The target is a haloacid dehalogenase-like hydrolase from Rubrobacteraceae.

Target sequence: MNVFFDIQGTLVCGGRARPHVREVFETLTREGHRVYLWSSGGRAYANSAAALLGVEDLVLECFSKSSYLPVSVDFVVDDYPDLVAMHGGHTVPFFDGDPEDDGLLAALDAVRKAAANGYSPDG

Starting binder: MSRLEREVVAVAAEYAEDAAILLELQLEKDYKAFFFKVLELGGEGQPEVQFYLALMDLIDERGGNYTLEDFKRFFARELEIYRRRAR

All structures and effects on binding described here are computed, not measured.

What happens when the starting binder, our first reference, receives Q50→N and L53→Y in helix 4?

Result: Predicted affinity is far lower. In the reference, Q50 hydrogen-bonds to the backbone of target S40, and L53 rests against target G41 and Y45. The mutant cannot be placed reliably on the target. Asparagine may be too short for that bond, or tyrosine too bulky for leucine's space.

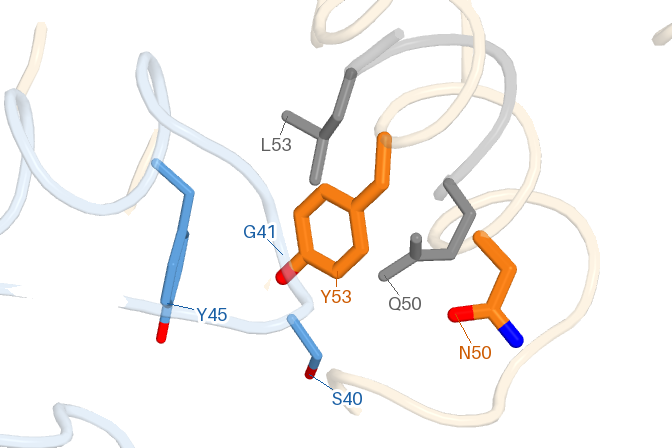
L53→Y and Q50→N beside target S40, G41 and Y45, with old side chains gray, new ones orange and target residues blue. The close-ups each come from a single predicted structure, whose polar contacts are dashed; some don't hold up in repeat predictions, and the text doesn't count them.

How does the binder fare with E44→A in a loop and D60→N in helix 4?

Result: It ranks far lower. Binder E44 lies against target G41 and Y45 and hydrogen-bonds to the latter, while D60 only grazes target R43 and N47. The mutant's position is uncertain, but alanine's side chain cannot make that hydrogen bond, which may contribute.

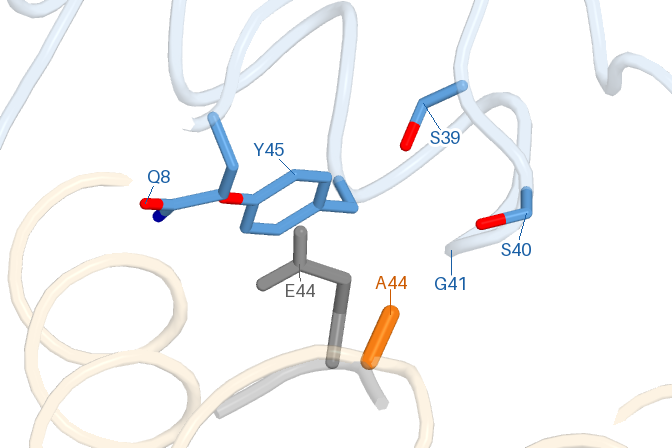
E44→A near target Q8, G41 and Y45.

What about F34→L in helix 3, together with Q50→Y?

Result: This mutant ranks far below the reference. F34 covers target A44 and S48, whereas leucine only brushes S48. Y50 loses glutamine's bond to target S40 and finds no lasting partner, and binder E44 slips off target G41. The cost is probably spread across this thinner interface.

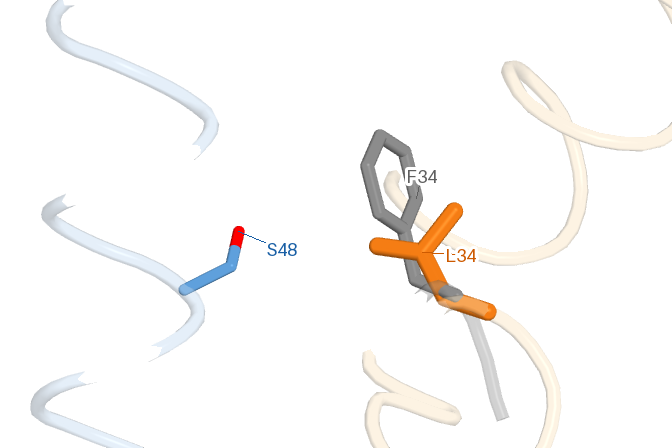
F34→L by target S48, with the old binder superimposed on the new pose.

Where do F36→A, Q50→F and Y82→R leave the design?

Result: Far lower in predicted affinity. Binder F36 normally meets target G15 and L52, while Y82 in helix 5 has no stable contact. No dependable complex emerges for the mutant. Alanine offers less nonpolar surface, and phenylalanine cannot reproduce Q50's hydrogen bond, so either could matter.

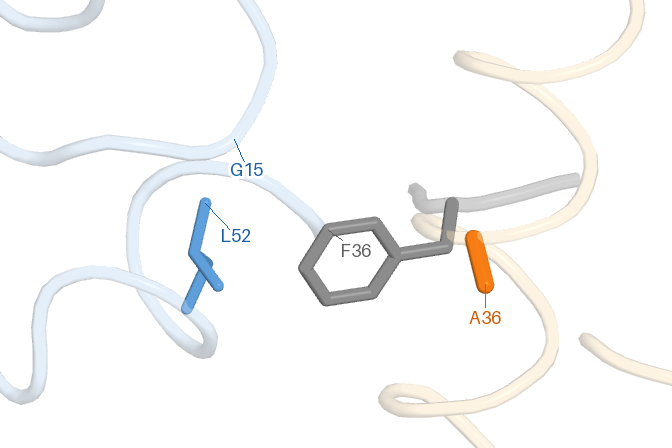
F36→A near target G15 and L52, with the mutant overlaid on the reference pose.

What follows from F36→L, M56→A and F74→A?

Result: The mutant ranks far higher and becomes the reference, carrying all three substitutions forward. The contacts do not explain the gain. L36 gives up target G15 and only skims L52, binder position 56 grazes target A44 before and after, and position 74 has no steady partner on the target. The binder's own helices may settle differently with smaller side chains.

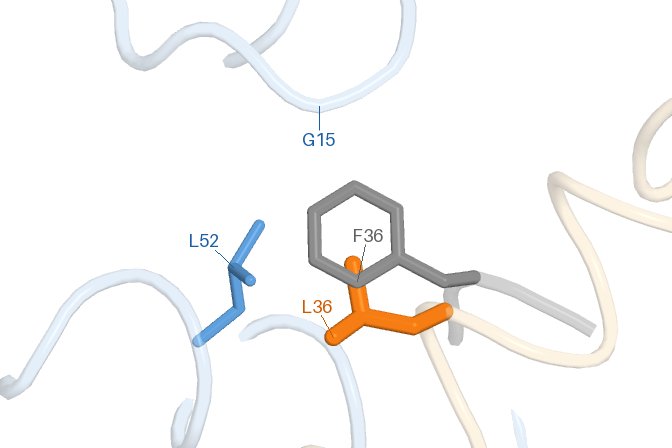
F36→L beside target G15 and L52.

How does this reference respond to L36→F with D57→M?

Result: Its predicted affinity falls sharply. Binder D57 sits against target G42 and R43 and hydrogen-bonds to the backbone of R43 and A44. A carboxylate suits the exposed backbone NH groups at the start of a helix, so methionine, which merely brushes R43, is plausibly a poor substitute. The restored F36 makes no consistent contact here.

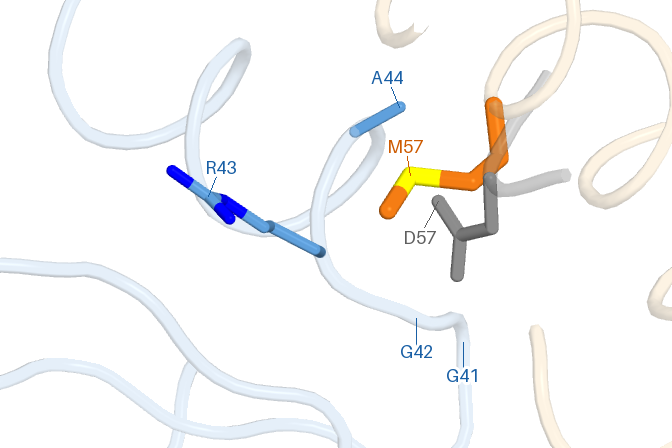
D57→M next to target G42, R43 and A44.

Suppose helix 3 takes Y31→L and L39→V. Which way does the ranking move?

Result: Far lower. In the reference, Y31 leans on target S48 and L39 on target G14. The mutant has no trustworthy bound arrangement. Both replacements are shorter and might fail to reach these small target residues.

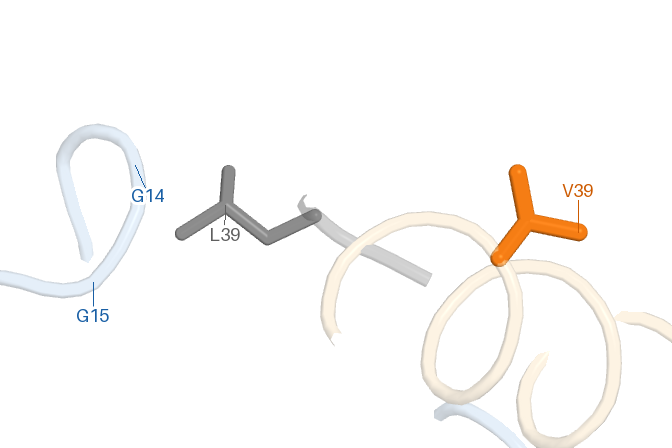
L39→V near target G14 and G15, with the mutant placed in the reference pose.

What do Y31→K and F35→S do?

Result: They leave predicted affinity much lower. K31 keeps the contact with target S48, adds A51 and forms a salt bridge with E56. S35 hydrogen-bonds to target S48 and the backbone of S48 and A49, and still touches L52, but loses phenylalanine's packing against Y45 and A49. The new polar bonds apparently fail to repay the loss of the aromatic rings.

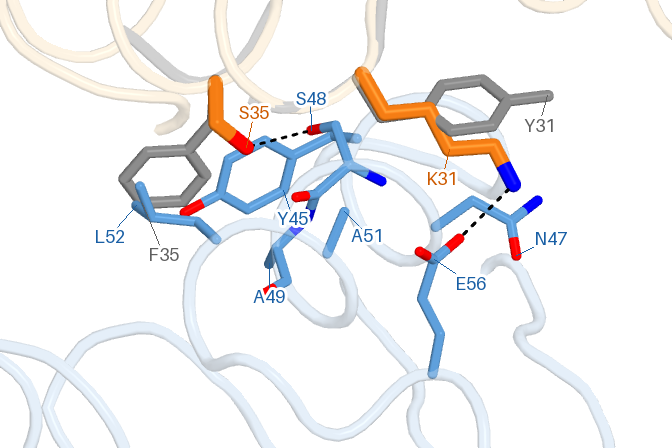
F35→S and Y31→K among target Y45, S48, A49, L52 and E56.

And if the substitutions are F35→R, L53→H and A56→G?

Result: The design ranks far lower. Binder F35 and L53 both press on target Y45 in the reference, and A56 lightly touches target A44. With the mutant's placement unresolved, we can only infer that polar groups suit this patch poorly, or that glycine loosens helix 4.

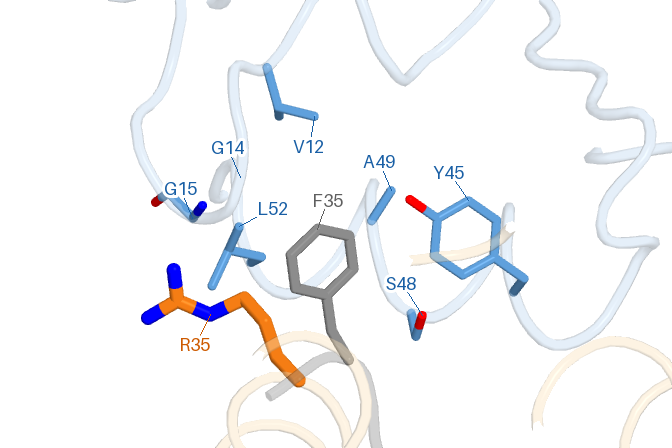
F35→R facing target Y45, S48, A49 and L52, overlaid on the reference pose.

How does a mutant with Y31→N, L39→S and D57→Q compare?

Result: Its predicted affinity is far below the reference's. It finds no convincing position on the target. The smaller polar residues could weaken packing at target S48 and G14, while glutamine, longer than aspartate and uncharged, may fit the backbone of target R43 and A44 less well.

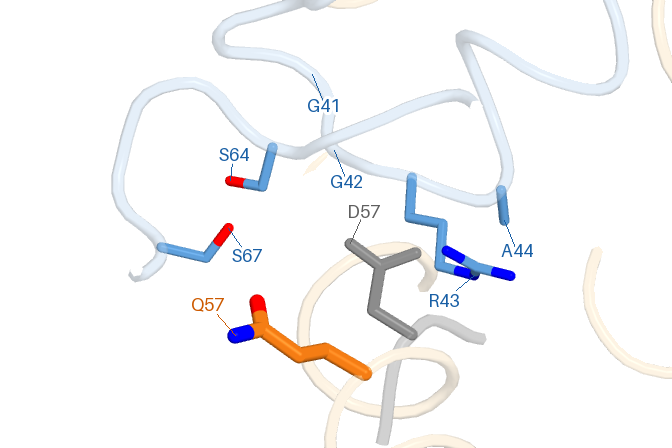
D57→Q near target G42, R43 and A44, shown in the reference pose.

What comes of combining Y31→A, F34→L and V38→L in helix 3?

Result: A much lower rank. The original side chains together cover target A44, Y45 and S48, along one face of a helix. The new contacts cannot be assigned with confidence. All the replacements are nonpolar, which suggests that shape matters here as well as hydrophobicity.

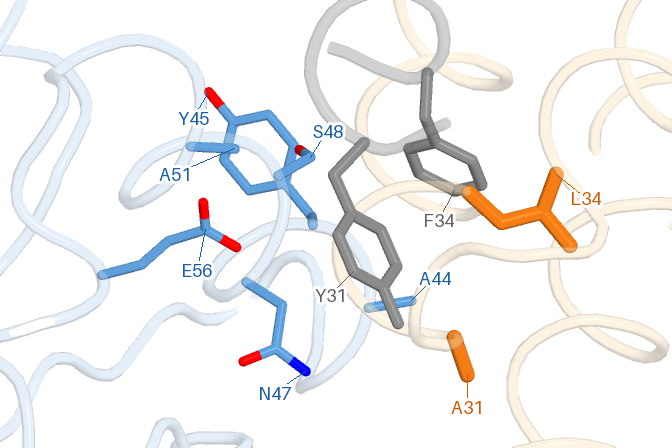
Y31→A and F34→L by target A44, S48 and A51, superimposed on the reference pose.

Does K32→H with D57→Y raise or lower predicted affinity?

Result: It lowers it greatly. Binder K32 lies along target A51 and L52, and D57 holds the backbone of target R43 and A44. The mutant's binding mode is uncertain. A tyrosine ring may crowd aspartate's site, though histidine could share the blame.

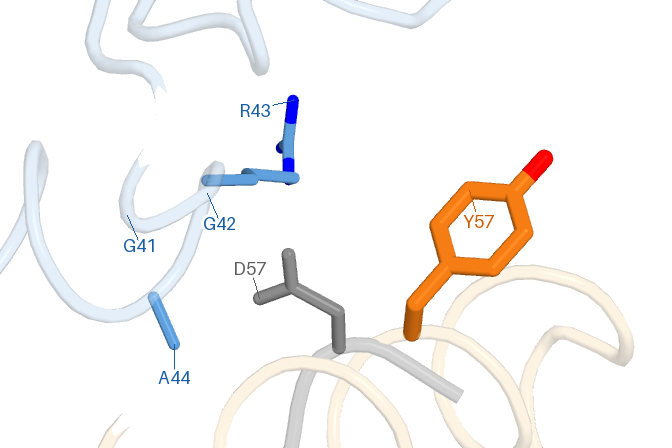
D57→Y beside target G42, R43 and A44, with the mutant set onto the reference pose.

Where does Y31→R paired with D60→G rank?

Result: Far below the reference. R31 touches target N47, S48 and A51, makes a backbone hydrogen bond with S48 and pairs with E56. G60, however, loses aspartate's salt bridge to target R43 and puts nothing in its place. Leaving R43 uncovered, or putting flexible glycine in a helix, may outweigh the added contacts.

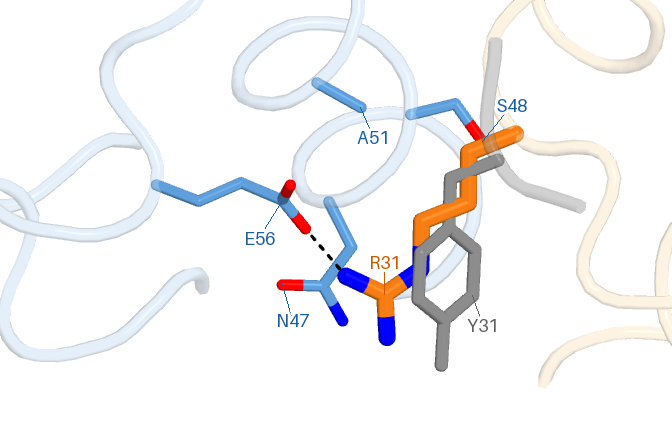
Y31→R with target N47, S48, A51 and E56.

What is the effect of Q26→R in helix 2, along with E44→D and D60→A?

Result: Predicted affinity drops steeply. In the reference, Q26 grazes target A44, while binder E44 fits against target Q8, G41 and Y45 and hydrogen-bonds to Y45. The mutant yields no reliable complex. Aspartate keeps the charge but may lack the reach, and alanine cannot pair with target R43.

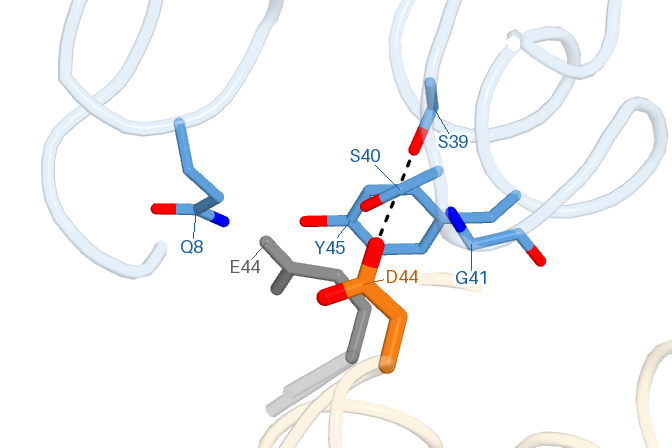
E44→D near target Q8, G41 and Y45.

How about E44→M with D60→Y?

Result: This pair ranks far lower. M44 stays against target G41 and Y45 but loses Q8 and the hydrogen bond. Y60 trades the salt bridge for packing on target R43, A44 and N47, plus a hydrogen bond to N47. Elsewhere, binder Q26, Y31 and K32 gain contacts with target S48, L52 and G15 respectively, while F34 and D57 lose packing against target A44 and R43. The weakened loop contact or this wider shift could be responsible.

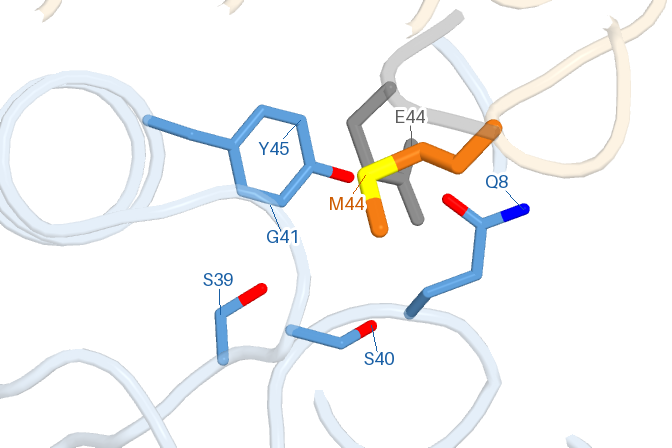
E44→M alongside target Q8, G41 and Y45.

What should we expect from F34→S and E44→Q?

Result: Predicted affinity is much lower. S34 loses target A44 and scarcely reaches S48. Binder Q44 still lies against target Y45, but without the hydrogen bond or the contacts to Q8 and G41. Glutamine is about glutamate's size, so the carboxylate may matter, although the missing F34 ring confounds that reading.

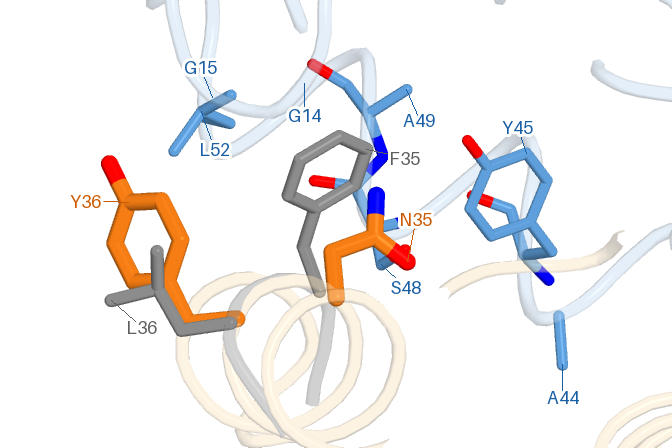
F35→N and L36→Y near target G15, Y45, S48 and L52, overlaid on the reference pose.

That overlay aside, consider the next pair.

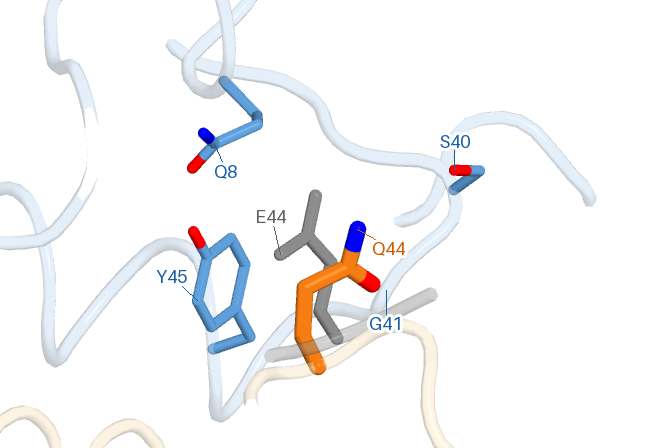
E44→Q beside target Q8, G41 and Y45.

What happens when L36→F accompanies D60→Y?

Result: The mutant ranks higher, and both substitutions pass into the reference. F36 now rests on target G14 and G15, where leucine only skimmed L52. Y60 again replaces the salt bridge with packing across target R43, A44 and N47 and a hydrogen bond to N47. Broader coverage plausibly helps. Each substitution has appeared in a far lower-ranked mutant, which casts suspicion on their earlier partners, D57→M and E44→M.

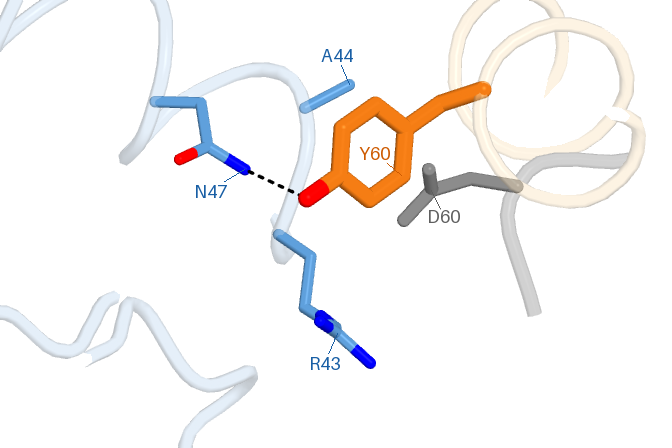
D60→Y against target R43, A44 and N47.

How do F36→Y and L58→F change the picture?

Result: Predicted affinity is higher, and both are kept. Y36 lies on target L52 instead of G14 and G15, and binder K32 gains contact with target A51. Position 58 in helix 4 has no steady target contact with either side chain, so any effect there is probably indirect. Neither substitution can be credited alone.

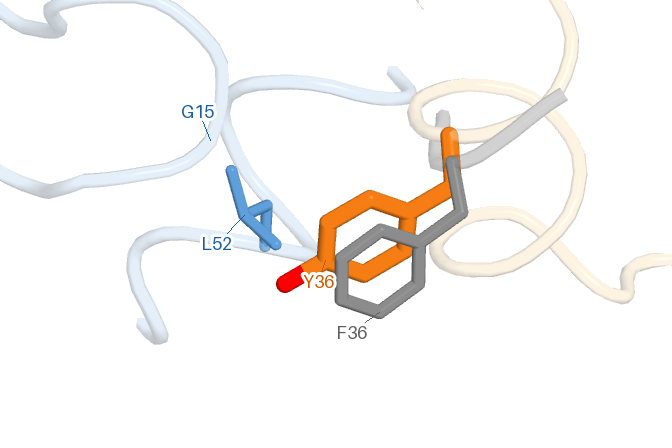
F36→Y near target G15 and L52, with the old binder superimposed on the new pose.

This last mutant is the best overall. It carries F36→Y, M56→A, L58→F, D60→Y and F74→A, ranks far higher than the start, and has a confidently predicted interface.

Final binder: MSRLEREVVAVAAEYAEDAAILLELQLEKDYKAFFYKVLELGGEGQPEVQFYLALADFIYERGGNYTLEDFKRAFARELEIYRRRAR

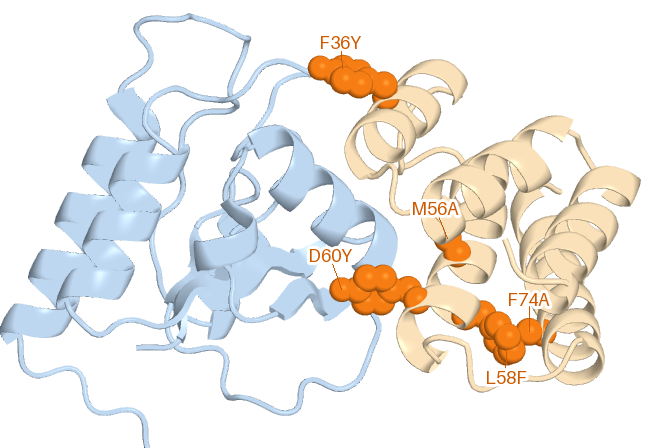
The final complex, with the target pale blue, the binder pale orange and side chains that differ from the start as orange spheres.

So what does this target want from a binder? The predictions favor an aromatic, largely nonpolar face on helix 3, laid along the target helix from A44 to L52. Binder F35 is central, spanning target Y45, S48, A49 and L52, with Y31, K32, F34 and V38 around it and L39 reaching target G14. Binder position 36 is more permissive, since leucine, phenylalanine and tyrosine each appear in a mutant that ranks higher.

They also favor precisely placed acids: glutamate at binder position 44 to hydrogen-bond with target Y45, and aspartate at 57 for the backbone of target R43 and A44. Nearby, binder L53 covers target G41 and Y45, Y60 spreads over target R43, A44 and N47, and E61 adds contact with R43.

The predictions argue against shrinking the rings at binder positions 31, 34 and 35 or exchanging them for polar side chains, and against replacing E44, Q50 or D57, although these changes always come with other substitutions. Extra hydrogen bonds and salt bridges do not by themselves assure higher predicted affinity.